The target is a bacterial DUF86 domain-containing protein.

Target sequence: MYKRKASERLLQELIEAAIDINTHIIVQTGNMAPDDYFESFIDAGRLNIISMEFAEKLAPSAGLRNRLVHEYDSLEHEMVLTFARMAQGLYPLYVKAIEDYLTGSSK

Starting nanobody, numbered sequentially along the chain: QVQLVESGGGLVQPRGSLRLSCAASGFTFRLAFMSWYRQAPGKEREMVSTIDPDGTSANYSDSVKGRFTISRDNAKNTVYLHMNSLKPEDTAVYYCNAVDRNSRPWGQGTQVTVSS

The two are predicted to dock like this:
Amino acid sequence: MYKRKASERLLQELIEAAIDINTHIIVQTGNMAPDDYFESFIDAGRLNIISMEFAEKLAPSAGLRNRLVHEYDSLEHEMVLTFARMAQGLYPLYVKAIEDYLTGSSK
Amino acid sequence: QVQLVESGGGLVQPRGSLRLSCAASGFTFRLAFMSWYRQAPGKEREMVSTIDPDGTSANYSDSVKGRFTISRDNAKNTVYLHMNSLKPEDTAVYYCNAVDRNSRPWGQGTQVTVSS
């Protein structure tokens, strides 16, 4: 029970942290802030902060974040597991892509 | 306009098979999680299966695991449910659902009846 709820909270926090990073970099490079959480990933791809292919793998996270916040009691266990598996595969690579971008742009 | 249209339901004998289809339009299908739900008479709607946007990860309720397979064809904007070894308790209206960036659209459903 507690481990399951903690997993969902960590997933939500992970998504929100990525959205904040995307938005910060987009605005700091002179671009308009994204229209919503989904667009923060797509805009990051358009600006080559991360590859567009990778941005499109991450952007669905925004739809699930909305369900985690608004439909928490009705979210099916199967959906949480499907997303957790996706996030486990993608978010470490996201961190590396952001690190690579920041290292390259500072040079 | 967002639409999900299910098809492929019908009457089938026990241990038979069916393939359901759900055609999607009006949103970026390849970026949405897709799911099948069902609702039997007098029961609450329940999830049957869900699949991630690129089709690499899927999960199933315990009641259908090993018998049903969800798949998607992003070129055709279509999600499928392949149902094998059908049982009378699989009788229900089957619904397609998407989790899109800002919405959670539903189809109108297709009836599956497994004769007892």

All structures and binding outcomes here are computed, and no experiment backs them.

Candidate 1 carries F33->V/D52->S, and the binder is now predicted to bind far less readily. Its F33, in CDR1, packs against target P60, L64, M79, T82 and M86, while D52 in CDR2 only grazes T82. The variant finds no reliable pose. Valine may be too small for that largely hydrophobic patch, though neither swap is isolated.

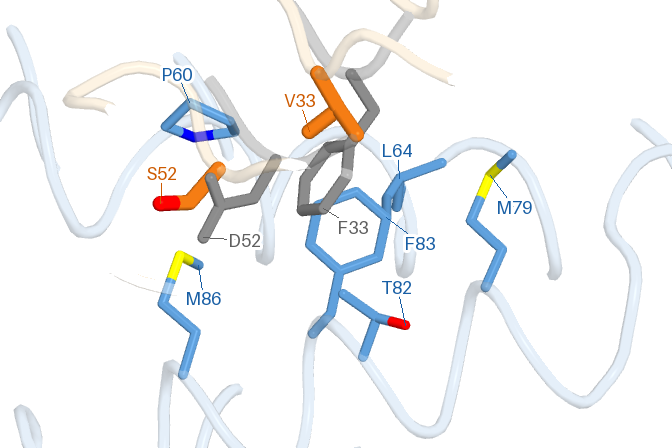
F33->V/D52->S near target P60, L64, M79 and M86, with old side chains gray, new ones orange and target residues blue. Each close-up shows one of several predicted models, with close polar atoms joined by dashes; the description keeps to bonds found in a majority of the models.

The binder with F33->I/V99->Y is a much weaker predicted hit than the template, still the starting design. No dependable pose emerges. Isoleucine lacks the broad face of F33, and tyrosine may crowd the spot where CDR3's V99 meets target G63 and R67.

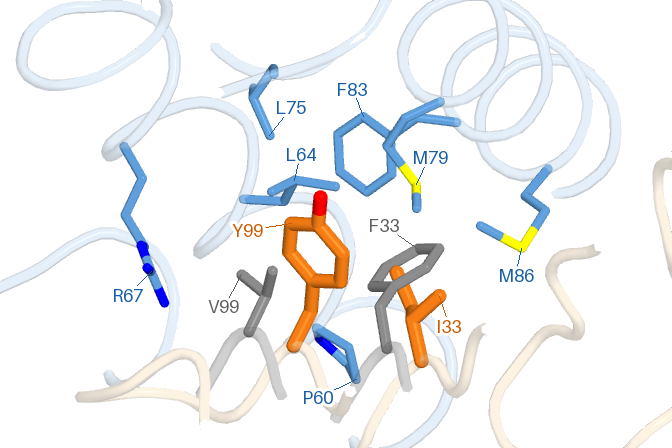
F33->I/V99->Y near target P60, L64, R67 and M79.

With F33->Y/R101->K, affinity will probably fall sharply. In the template, CDR3's R101 forms salt bridges with target D36 and E39, rests on F38 and hydrogen-bonds to N66 through its backbone. Both swaps are conservative, yet the pose becomes uncertain, perhaps because tyrosine brings a hydroxyl into a nonpolar patch.

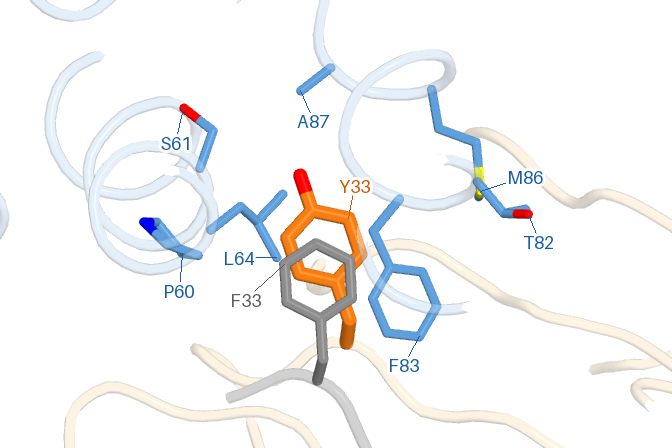
F33->Y near target P60, L64, F83 and M86.

Given T50->H/R101->V, the binder is expected to engage far less readily. T50 in CDR2 lies against target E78 and M79, where histidine may be too bulky, and valine cannot make R101's salt bridges. With no trustworthy pose, both explanations are guesses.

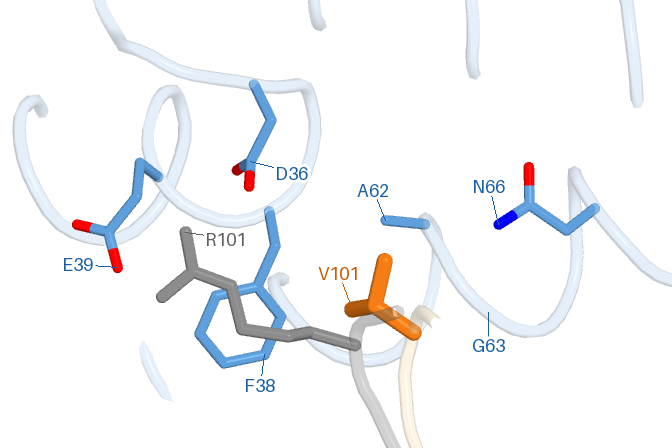
R101->V near target D36, F38, E39 and N66.

S35->W/D54->V gives a much weaker modelled hit. S35 in CDR1 just brushes target M79, and D54 in CDR2 pairs with target K57. Tryptophan may not fit, and valine gives up the charge pair. No clear pose results.

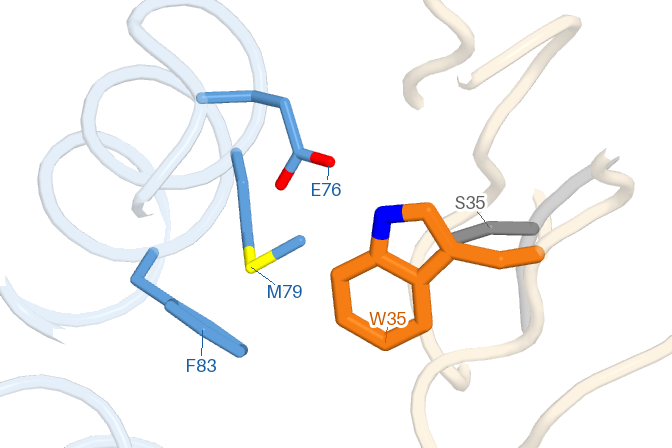
S35->W near target E76, M79 and F83.

Under V99->L/R101->F, expected affinity drops steeply. Leucine reshapes the contact with target G63 and R67, and phenylalanine offers no charge to D36 or E39. The model cannot place this binder reliably, so the cause stays open.

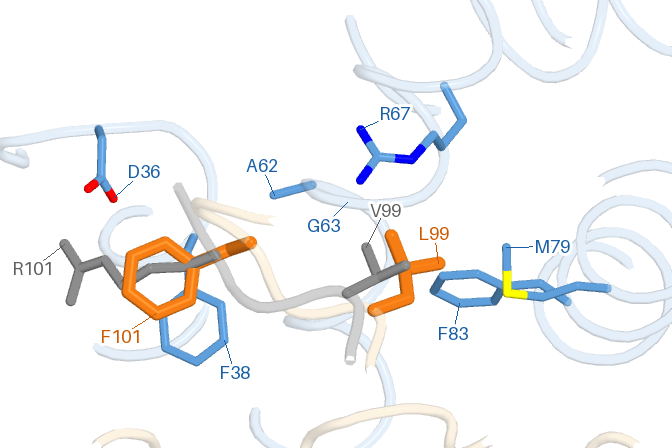
V99->L/R101->F near target D36, F38, G63 and R67.

Carrying L31->I/S103->D, the binder is predicted to bind less readily. L31 in CDR1 sits against target F38, E56 and P60, whereas S103 in CDR3 has no lasting contact. The pose turns uncertain, and the old contacts do not say why.

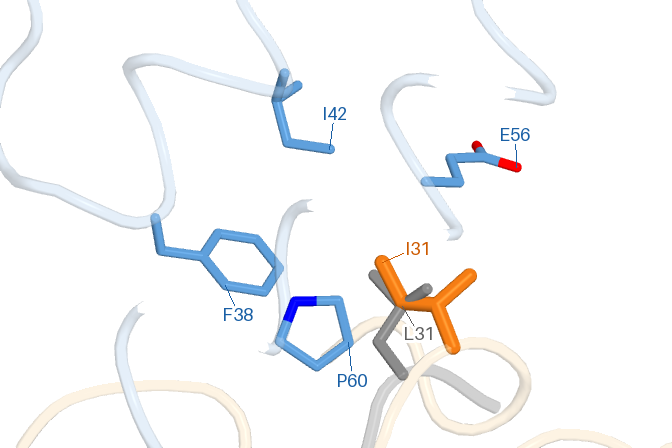
L31->I near target F38, E56 and P60.

The candidate with D52->N/S57->I is a stronger predicted hit. In CDR2, S57's hydrogen bond to target R85 gives way to I57 packing along T82, R85 and M86, while N52 only skims T82 and M86. Covering more nonpolar surface on this helix plausibly helps, although removing D52's charge may also contribute. Both swaps enter the template.

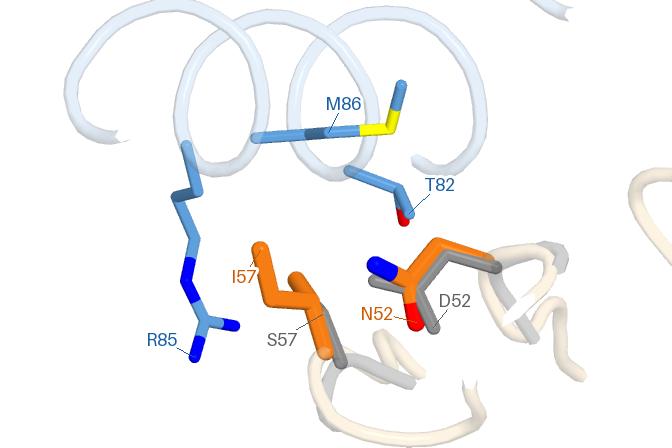
D52->N/S57->I near target T82, R85 and M86.

With F33->S/I57->Y, affinity will probably decrease greatly, and no convincing pose remains. Small, polar serine would leave the patch around target L64 and M79 uncovered, and tyrosine may not fit where I57 meets T82, R85 and M86.

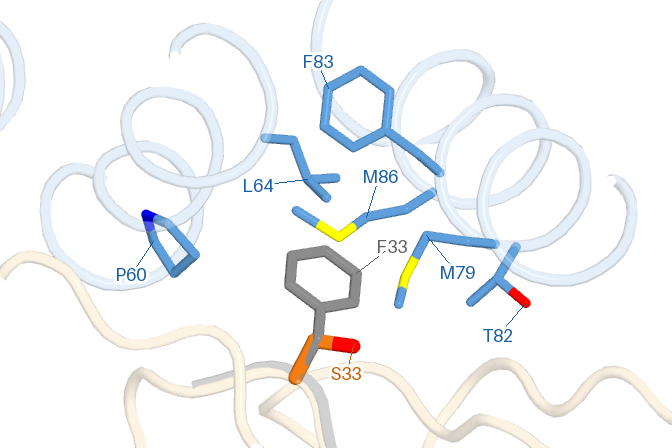
F33->S, laid onto the template's pose, near target P60, L64, M79 and M86.

Bearing R101->D/R104->Y, the binder is modelled to bind about as before. D101 loses the bridges to target D36 and E39 and puts a like charge near D36, but keeps the F38 packing and the backbone bond to N66. In CDR3, R104 bridges target E76 yet lies near the positive R67. Y104 drops that bridge, still packs on R67 and hydrogen-bonds to its backbone. Gains and losses may cancel; either way, R101's bridges are dispensable in this pairing. The template stays.

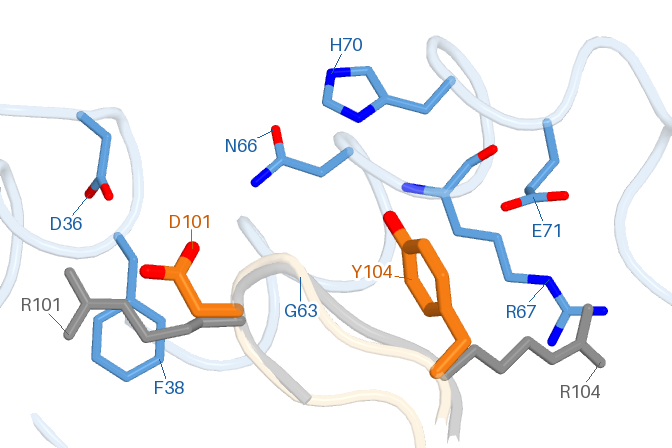
R101->D/R104->Y near target D36, F38, N66 and R67.

L31->D/N52->S makes a far weaker computed hit. D31 keeps target F38 but loses E56 and P60, and the neighbouring binder R30 loses its salt bridge to E56. S52 merely grazes target T82. A carboxylate likely suits neither the nonpolar surface nor the acidic E56.

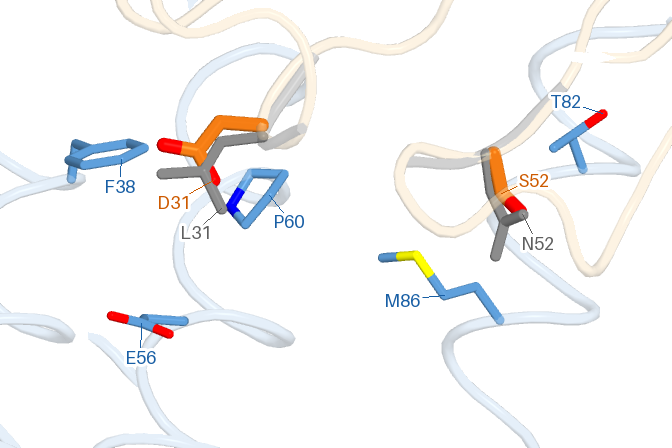
L31->D/N52->S near target F38, E56, P60 and T82.

For N59->R/R101->S, expected affinity falls a long way. N59 in CDR2 lies on target E78 and hydrogen-bonds to T82 and R85. Arginine there might repel R85, and serine is too short to mimic R101, but no reliable pose is available to check.

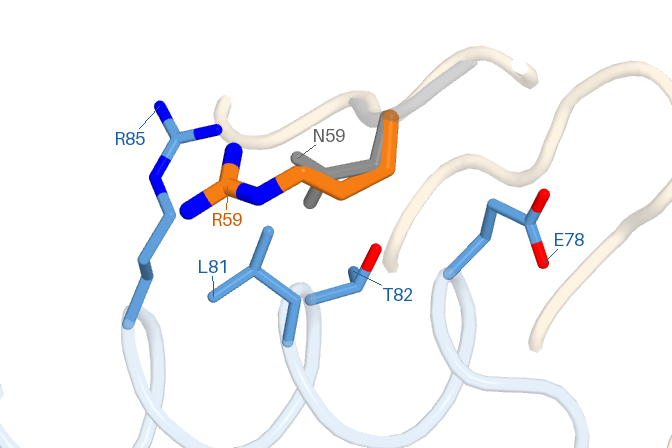
N59->R, laid onto the template's pose, near target E78, T82 and R85.

With P53->A/S103->G, the binder is predicted to bind much less readily. A53 in CDR2 loses proline's contact with target P60, and binder L31 lets go of P60 too. G103, like the serine, makes no steady contact. Binder F33 gains target F83 and T50 gains T82, apparently without compensating. Both swaps may also loosen their loops.

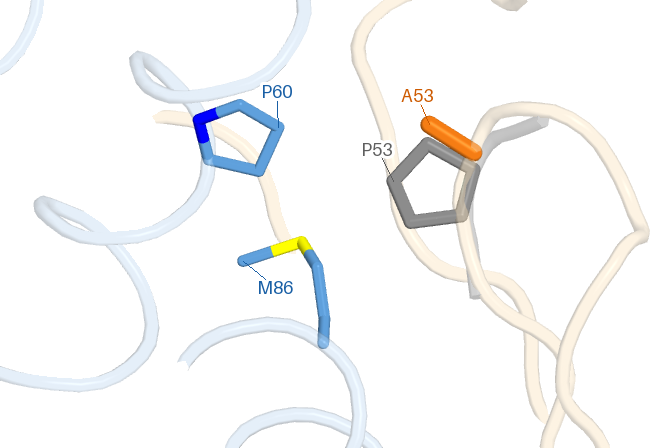
P53->A near target P60 and M86.

The F33->I/R101->G candidate is a far weaker predicted hit. I33 holds target M79 and M86 but loses P60, L64 and T82, and G101 retains only the backbone bond to N66. Binder N52 and P53 settle onto target M86, while L31 loses P60 and R104 loses E76. The smaller side chains seem to leave too much surface uncovered.

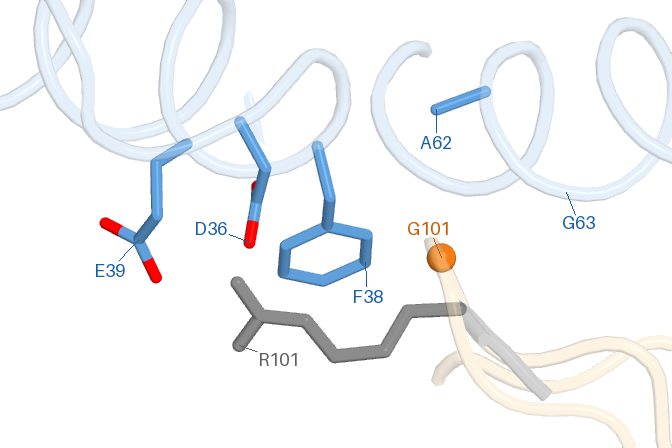
R101->G near target D36, F38 and E39.

Under N59->Y/R101->K, affinity will probably decrease. Y59 trades hydrogen bonds for packing on target E78, M79, T82 and F83. K101 keeps F38 and E39 but loses D36 and N66. The pose shifts: binder F33 moves from target T82 and M86 toward S61 and F83, and L31 leaves P60. The added packing may come at the cost of the original fit.

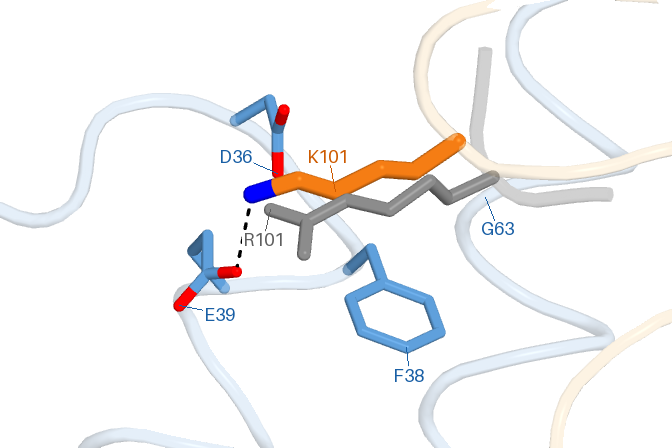
R101->K near target D36, F38 and E39.

Given I57->T/D100->Y, the binder is expected to bind much as before. T57 keeps only target M86, while Y100 in CDR3 reaches F38, where aspartate just brushed G63. The pose moves, taking framework Y37 from target E76 to L75, and binder F33 from T82 to F83. The changes appear to offset each other, and neither swap is kept.

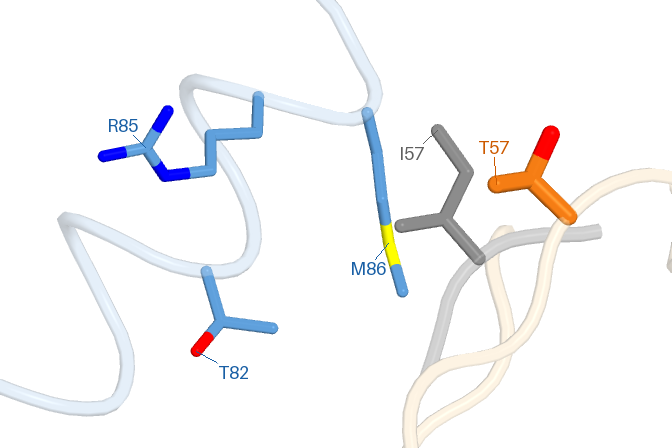
I57->T near target T82, R85 and M86.

The binder with L31->F/V99->I is a stronger modelled hit than the template. F31 meets the same target residues as leucine, F38, E56 and P60, with a broader aromatic face. I99 keeps G63 and R67 and extends to L64 and M79. Fuller hydrophobic packing is the likely reason, though the swaps cannot be credited separately. Both are kept.

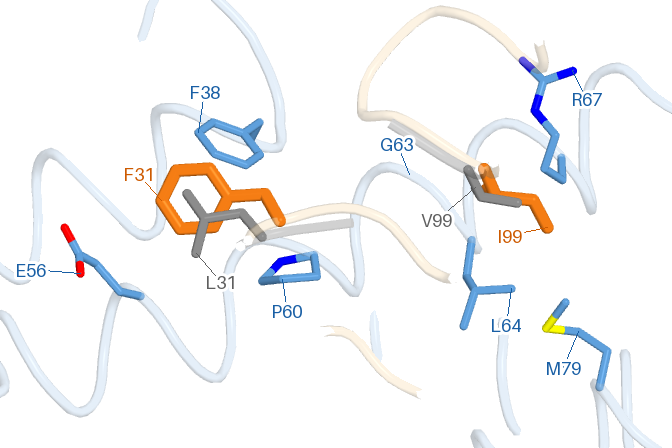
L31->F/V99->I near target F38, P60, L64 and M79.

The best design overall is therefore L31->F/D52->N/S57->I/V99->I, predicted to bind far better than the start, with a confidently modelled interface.

Final sequence: QVQLVESGGGLVQPRGSLRLSCAASGFTFRFAFMSWYRQAPGKEREMVSTINPDGTIANYSDSVKGRFTISRDNAKNTVYLHMNSLKPEDTAVYYCNAIDRNSRPWGQGTQVTVSS

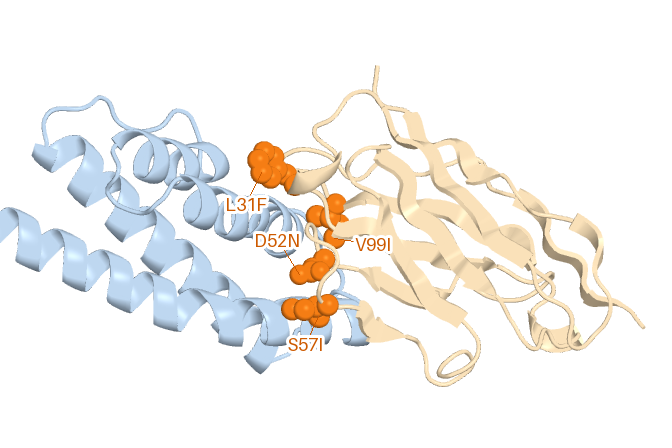
The final complex, with the target pale blue, the binder pale orange and side chains that differ from the start as orange spheres.

The predictions favor a binder that covers the target's helical face, from P60 and L64 to M79 and M86, with well-fitted nonpolar side chains. Binder F33 sits at the centre, and every candidate replacing it fares far worse, always alongside another swap. Around it, the preferred residues are phenylalanine at 31 against target F38 and P60, proline at 53 against P60, isoleucine at 57 along T82, R85 and M86, and isoleucine at 99 reaching L64 and M79.

At the rim, the favored design keeps neutral N52 and pairs binder R30 with target E56, N59 with T82, and Y37 with E76. Binder R101 bridges target D36 and E39, and R104 bridges E71, though D101 with Y104 is predicted to do about as well. On the evidence of paired swaps, the predictions argue against replacing F33 or P53, putting an acid at 31, and adding bulky rings at 35, 50, 59 or 99.